# Substitutions in a minibinder against 6,7-dimethyl-8-ribityllumazine synthase 2

The target is 6,7-dimethyl-8-ribityllumazine synthase 2.

Target sequence: MDPPAIEHPRFAKPQRVAFVQACWHRDVVEEARIAFMKEAEARHLTHVDVFEVPGSFEIPLHAQILAKTRRYTAIVAAGLVVDGGIYRHEFVADTVIKALMDVQLRTEVPVFSAVLTPQQFHETEVHYDFFRRHFAIKGVEVAEACANTLLGLERLRGQVAAGIA

Starting binder sequence: SNLDDIDFKNITLEEFKKYVDERSKKAIERFKKAGKMSEEAKKELSDLLDFPQSNYKTVFLESPTEAGLRNFLEFRDETLDKIHKKYFGR

Folding the sequences together gives this model.
Amino acid sequence: MDPPAIEHPRFAKPQRVAFVQACWHRDVVEEARIAFMKEAEARHLTHVDVFEVPGSFEIPLHAQILAKTRRYTAIVAAGLVVDGGIYRHEFVADTVIKALMDVQLRTEVPVFSAVLTPQQFHETEVHYDFFRRHFAIKGVEVAEACANTLLGLERLRGQVAAGIA
Amino acid sequence: SNLDDIDFKNITLEEFKKYVDERSKKAIERFKKAGKMSEEAKKELSDLLDFPQSNYKTVFLESPTEAGLRNFLEFRDETLDKIHKKYFGR
């Protein structure tokens, strides 16, 4: 007999996730999506649509467009922000993260970030190995955060609708 | 210290940096004892030591879980072992 599986809470209403991933360094970023999908399935997040964008700078606009459709109950962003473009790393990293928060607050659709902004990234096997592992860990973390936040929002929104909050 | 002794749930950024620094010191000592290094080995070690100094803060801020912080510390140990085996045969 297999050991008992972890039983995660189920949602009262259907959930639909938009996963927006950058193609810049796709081989490491995709590890977050792969790990997210596996953990999300265990947490009853089974409807996940994937959208690809050229780089992390393009994620916030796609997220906002998808949130405004009202078809998605959560958005997950994944990307790698490193030096090497026409903008300084600090500018792109700060701008992207702040814009994702703004989308969340403006649309009331929760946005979860696996957009990593390392101070140092070189195209070496050492760095690629680390970031593949790190993105996989981040994907699991984001799936947990997404599921738990959606459960909490169901409770809060139910309390608001009932006039309790 | 051993990774199993670290209280990742309650670690501060300052304490995390302290563990990063300790492991850098041990790595330098280990490779000094191993003998003469090729230029390729020196570059790989230098890159490995620079990586945690540059990235510990963003890793701590972006993934402050036991899984994320443990992986950061373990990655360097594993990579040091690979470099040591590659250039010194064990």

All structures and binding outcomes here are computed predictions, not measurements.

## 1. T58N and V59F

The starting design is the first template. In its helix 2, Thr58 grazes target Thr117, Pro118 and Gln119, and Val59 rests against target Phe130. Set against the template, the T58N/V59F mutant is a weaker predicted binder.

Asn58 hydrogen-bonds to the backbone of target Thr117, and Phe59 reaches target Phe130, Phe131 and His134, but binder Thr79 loses its packing with target Val126. The added bulk may shift the binder, though neither substitution can be blamed alone.

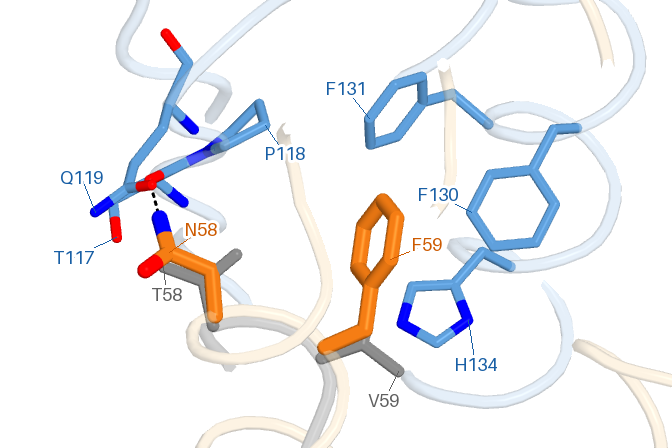
T58N and V59F near target Thr117, Gln119 and Phe130, with old side chains gray, new ones orange and target residues blue. Only one of the repeated predictions is pictured each time, with dashes for its possible hydrogen bonds; the text counts only contacts that most of the models share.

## 2. F75K

Binder Phe75, in helix 3, lies against target Val126, Asp129 and Phe130. With F75K, predicted binding is far inferior to the template's.

The mutant cannot be placed reliably on the target. Lysine could in principle pair with target Asp129, but it probably cannot replace a ring covering the neighboring hydrophobic surface.

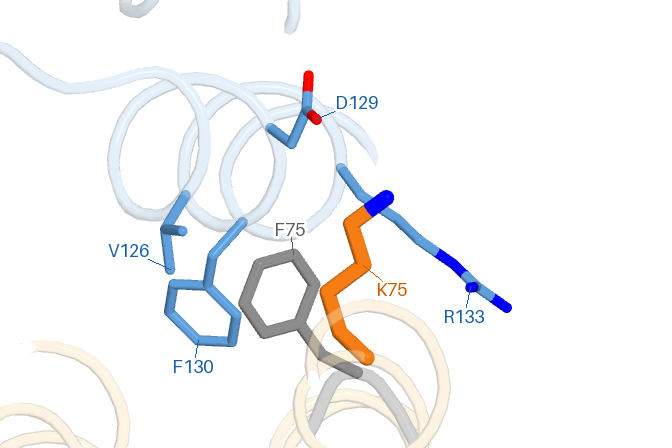
F75K beside target Val126, Asp129 and Phe130.

## 3. S63R and E78Y

Ser63, in the binder's loop, hydrogen-bonds to target Glu141, while Glu78 in helix 3 forms a salt bridge with target Arg133. The S63R/E78Y pair is predicted to lower affinity sharply.

There is no dependable complex to inspect. Removing the salt bridge or crowding the loop with arginine could each be responsible.

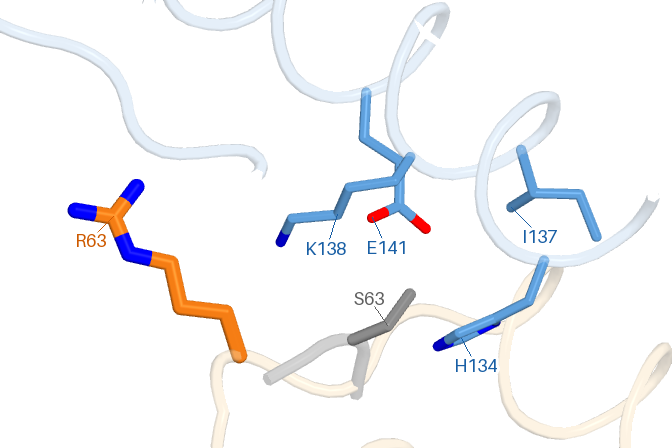
S63R, with the mutant laid onto the template's pose, near target His134, Lys138 and Glu141.

## 4. F51Y and N55Q

In binder helix 2, Phe51 nestles against target His127, Phe130 and Phe131, and Asn55 hydrogen-bonds to the backbone of target Gln119 and Gln120. The F51Y/N55Q mutant is expected to bind more weakly than the template.

Tyr51 loses the Phe131 contact, and Gln55 keeps only the backbone bond to Gln120. Both substitutions are conservative, but an extra hydroxyl or methylene may be enough to spoil a close fit.

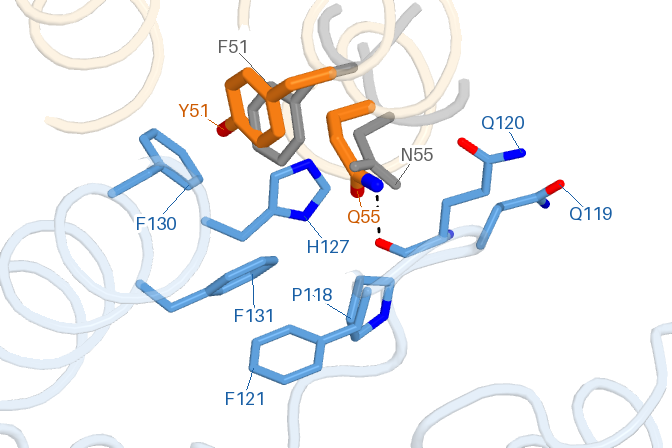
F51Y and N55Q among target Gln119, Gln120, His127, Phe130 and Phe131.

## 5. D50E and N71F

Binder Asp50 in helix 2 scarcely reaches target Gln120. Asn71 in helix 3 hydrogen-bonds to target Arg133 and touches Ile137. The modeled binding of D50E/N71F is superior, and this mutant becomes the template.

The longer Glu50 hydrogen-bonds to target Gln120, while Phe71 spreads across target Phe130, Arg133, His134 and Ile137. Binder Asp47 also gains a bond to target His122. A ring plausibly suits this partly hydrophobic face of the target helix better than an amide, although either substitution could supply the gain.

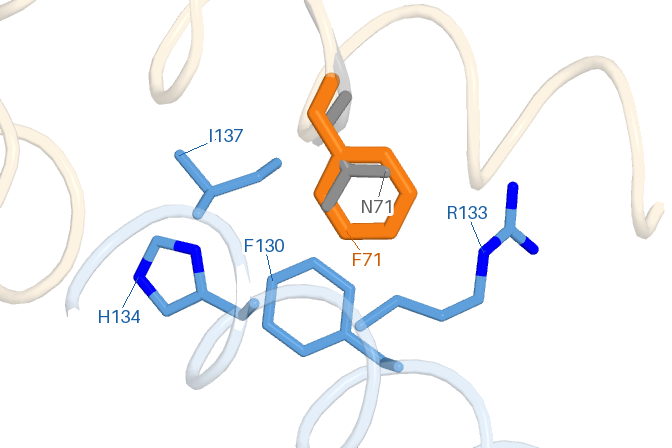
N71F against target Phe130, Arg133, His134 and Ile137.

## 6. E62Y and F75W

Binder Glu62, at the end of helix 2, touches target Leu116 and hydrogen-bonds to both backbone and side chain of target Thr117. Binder Phe75 covers target Val126, Asp129 and Phe130. E62Y/F75W is computed to be strongly affinity-lowering.

Tyr62 loses the Leu116 contact and the bond to the Thr117 backbone. Trp75 adds a hydrogen bond to target Asp129, which apparently cannot offset the disruption caused by one or both larger side chains.

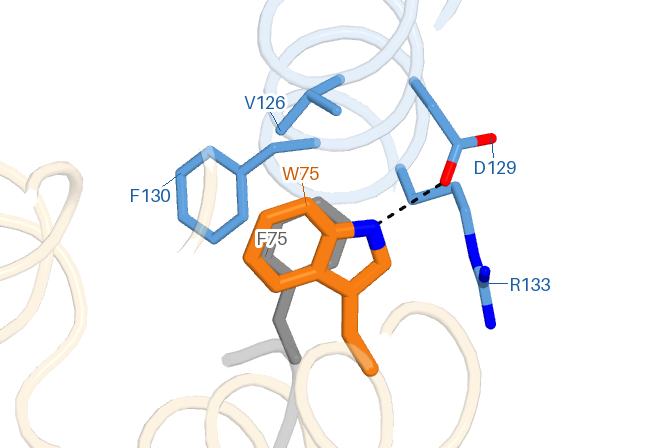
F75W near target Val126, Asp129, Phe130 and Arg133.

## 7. E62D

E62D shortens the binder glutamate that lies along target Leu116 and Thr117, keeping its charge. The mutant is a weaker predicted binder than the template.

Asp62 preserves the hydrogen bonds to target Thr117 and Lys138 but loses the packing, and binder Asp47 and Glu50 lose their bonds to target His122 and Gln120. Glutamate's reach seems to matter here, since charge alone is insufficient.

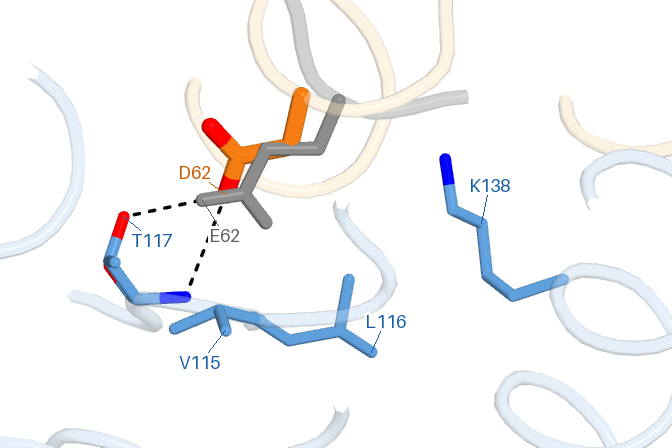
E62D beside target Leu116, Thr117 and Lys138.

## 8. S54Q

Binder Ser54, in helix 2, sits against target Gln120. Compared with the template, S54Q shows inferior predicted binding.

Gln54 still touches Gln120, but binder Glu50 loses its bond to that residue, as does Asp47 to target His122. A small side chain may let this part of the helix settle more comfortably.

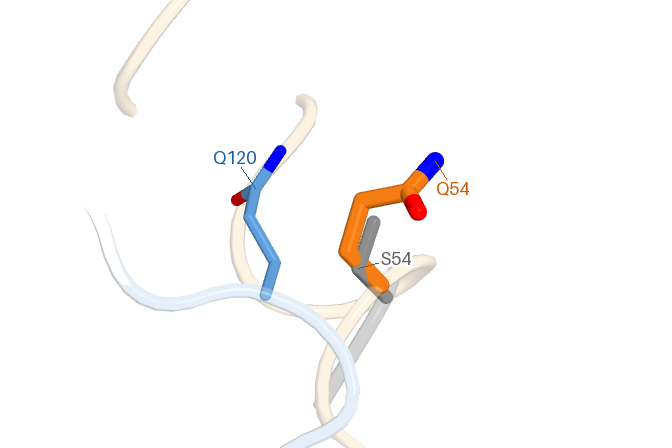
S54Q next to target Gln120.

## 9. G68S

Binder Gly68, in helix 3, makes only glancing contact with target Ile137 and Glu141. G68S is predicted to enhance affinity and joins D50E and N71F in the template.

Ser68 hydrogen-bonds to target Glu141. Binder Ser63 switches from that glutamate to target His134 and Lys138, and Thr58 settles against target Pro118. The new hydroxyl appears to satisfy the carboxylate while freeing the loop to find other partners.

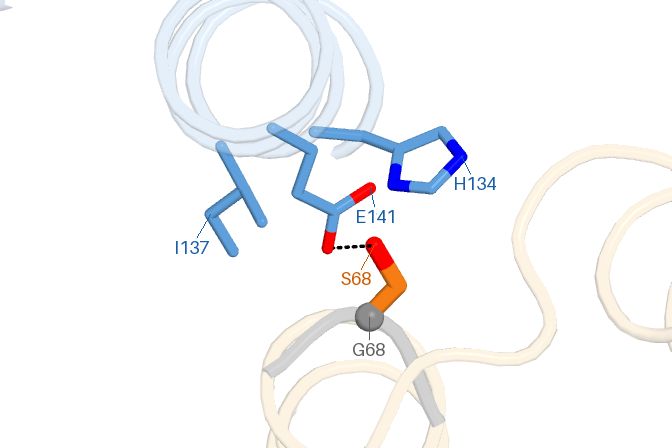
G68S near target His134, Ile137 and Glu141.

## 10. V59L

In this template, binder Val59 only brushes target Phe130 and His134. The V59L mutant is expected to be a much weaker binder.

Leu59 packs against Phe130, but binder Glu50 and Ser68 lose their bonds to target Gln120 and Glu141. As may happen with phenylalanine here, a larger side chain seems to gain local contact at the expense of the wider fit.

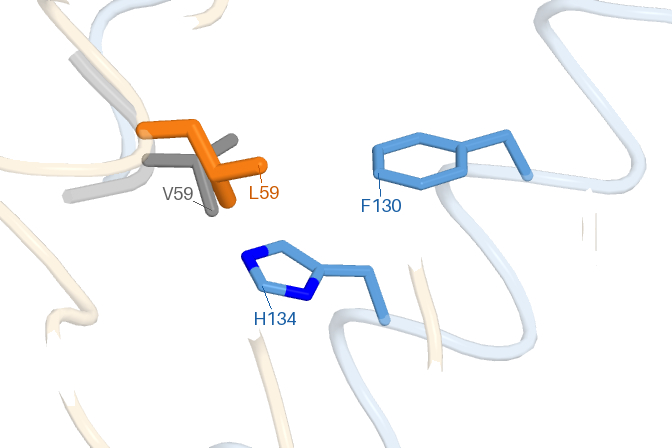
V59L facing target Phe130 and His134.

## 11. T65K and F75W

Thr65, in the binder's loop, hydrogen-bonds to target Glu141, and binder Phe75 rests on target Val126, Asp129 and Phe130. The computed binding of T65K/F75W is inferior to the template's.

Lys65 touches Glu141 without bonding to it, despite their opposite charges. Trp75 again bonds to Asp129, while binder Glu62 slips off target Leu116. Both mutants containing Trp75 fare poorly, which casts suspicion on it without isolating its effect.

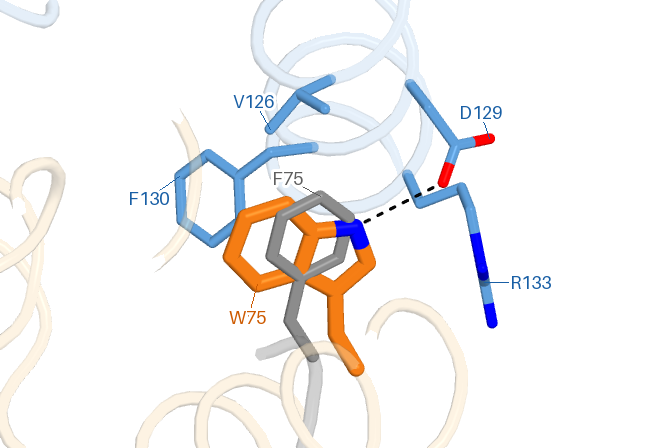
F75W alongside target Val126, Asp129 and Phe130.

## 12. T79Y

Binder Thr79, in helix 3, lightly touches target Val126. T79Y is predicted to roughly preserve affinity, and the template stays unchanged.

Tyr79 packs against target Val126 and hydrogen-bonds to Asp129, but binder Asp47 loses its contacts with target His122 and Thr124. The gains and losses may cancel.

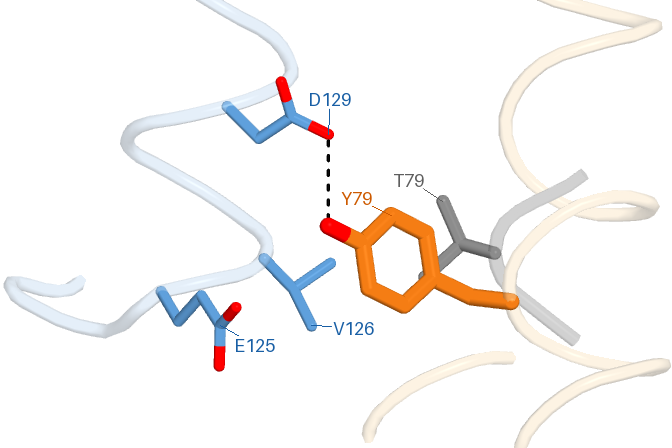
T79Y near target Glu125, Val126 and Asp129.

## 13. V59L and L69N

Binder Val59 skims target Phe130 and His134, while Leu69 in helix 3 has no consistent target contact. Set against the template, V59L/L69N is a far weaker predicted binder.

Leu59 again meets Phe130, and binder Glu50, Thr58 and Ser63 lose interactions. Asn69 finds no lasting partner on the target. V59L alone produces a large predicted loss, so little can be concluded about L69N.

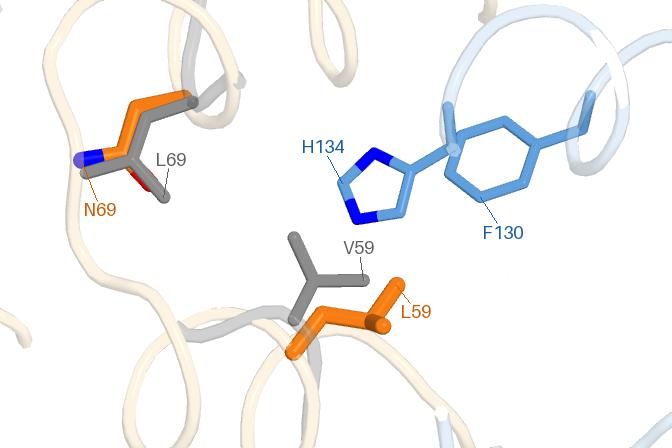
V59L and L69N, shown with target Phe130 and His134.

## 14. T58A and S63G

Binder Thr58 leans on target Pro118, and Ser63 hydrogen-bonds to target His134 and Lys138. With T58A/S63G, modeled binding is greatly inferior to the template's.

Ala58 keeps the proline contact, but Gly63 loses the serine's bonds, and binder Ser68 no longer bonds to target Glu141. A missing hydroxyl and a more flexible loop are plausible causes, though T58A may contribute.

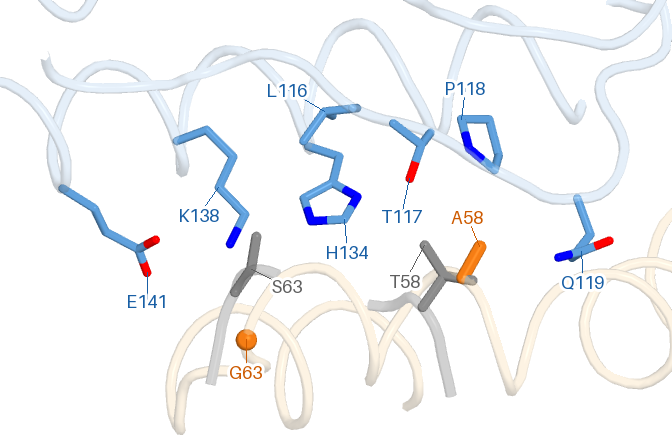
T58A and S63G near target Pro118, His134, Lys138 and Glu141.

## 15. R76M and T79Y

In binder helix 3, Arg76 makes no persistent target contact, and Thr79 just reaches target Val126. R76M/T79Y is predicted to be affinity-enhancing, and both substitutions enter the template.

Tyr79 again touches target Val126 and bonds to Asp129, while Met76 stays off the interface. Binder Asp47 again loses its contacts, and Glu78 comes close to the like-charged target Asp129. Because T79Y alone is about neutral on the same template, R76M appears to make the difference, at least alongside Tyr79. The contacts do not explain why.

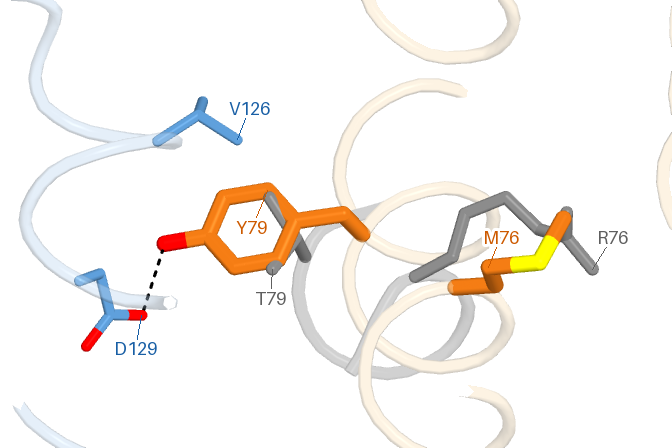
R76M and T79Y, shown with target Val126 and Asp129.

## 16. F51S

F51S removes the binder ring that sits among target His127, Phe130 and Phe131. The mutant is expected to bind more weakly than the template.

Ser51 retains only a faint contact with His127, and binder Glu50 leaves target Gln120, although Asp47 regains target His122 and Thr124. Serine is probably too small and polar for this aromatic cluster.

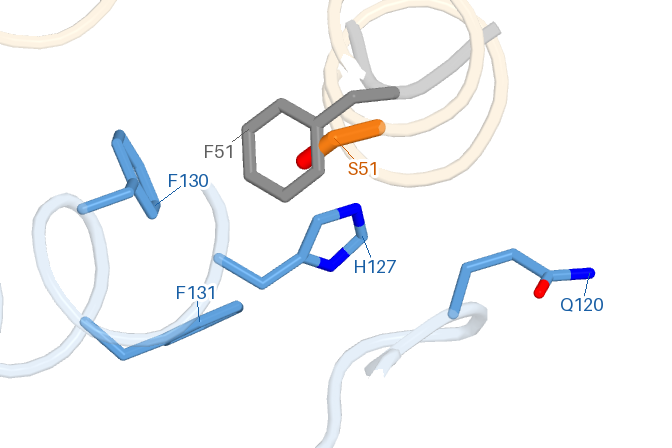
F51S near target Gln120, His127, Phe130 and Phe131.

## 17. E50L

Binder Glu50 both packs against and hydrogen-bonds to target Gln120. The predicted binding of E50L is essentially indistinguishable from that of the template, which is retained.

Leu50 keeps the packing without the bond. This suggests that the bond is dispensable, and that its loss in earlier mutants is more a sign of altered fit than a cause.

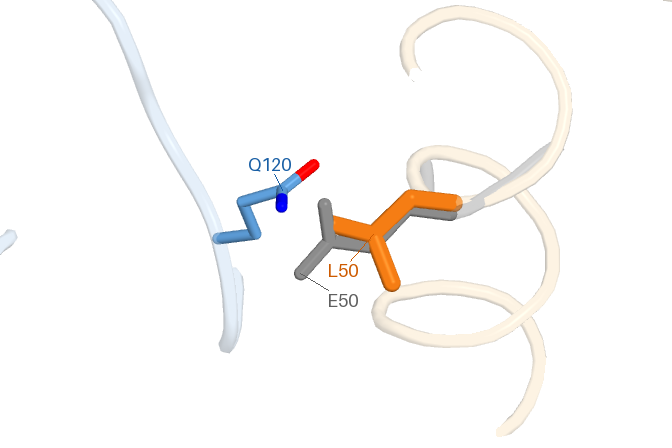
E50L beside target Gln120.

## What the target wants from a binder

The best design is mutant 15, carrying D50E, G68S, N71F, R76M and T79Y. It is predicted to bind far better than the starting design, and its interface is modeled with confidence.

Final binder sequence: SNLDDIDFKNITLEEFKKYVDERSKKAIERFKKAGKMSEEAKKELSDLLEFPQSNYKTVFLESPTEASLRFFLEFMDEYLDKIHKKYFGR

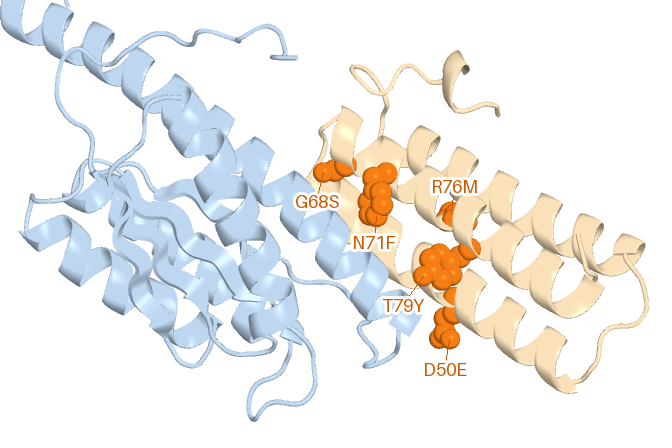
The final complex, with the target pale blue, the binder pale orange and side chains that differ from the start as orange spheres.

The predictions favor an aromatic core around target Phe130, supplied by binder Phe51, Phe71, Phe75 and the unvaried Phe72. Around it, they favor polar side chains of suitable length: Asn55 for the target backbone at Gln119 and Gln120, Glu62 for target Leu116 and Thr117, and small hydroxyl-bearing residues at binder positions 63, 65 and 68 for target Lys138 and Glu141. Binder Glu78 retains its salt bridge to target Arg133, Met76 with Tyr79 is favored, and position 50 accepts glutamate or leucine. Several of these preferences rest only on paired substitutions.

The predictions disfavor enlarging binder Ser54 or Val59, shortening Glu62, and replacing Phe51 or Phe75 with small polar or charged residues. They also suggest judging each new contact by what happens across the rest of the interface.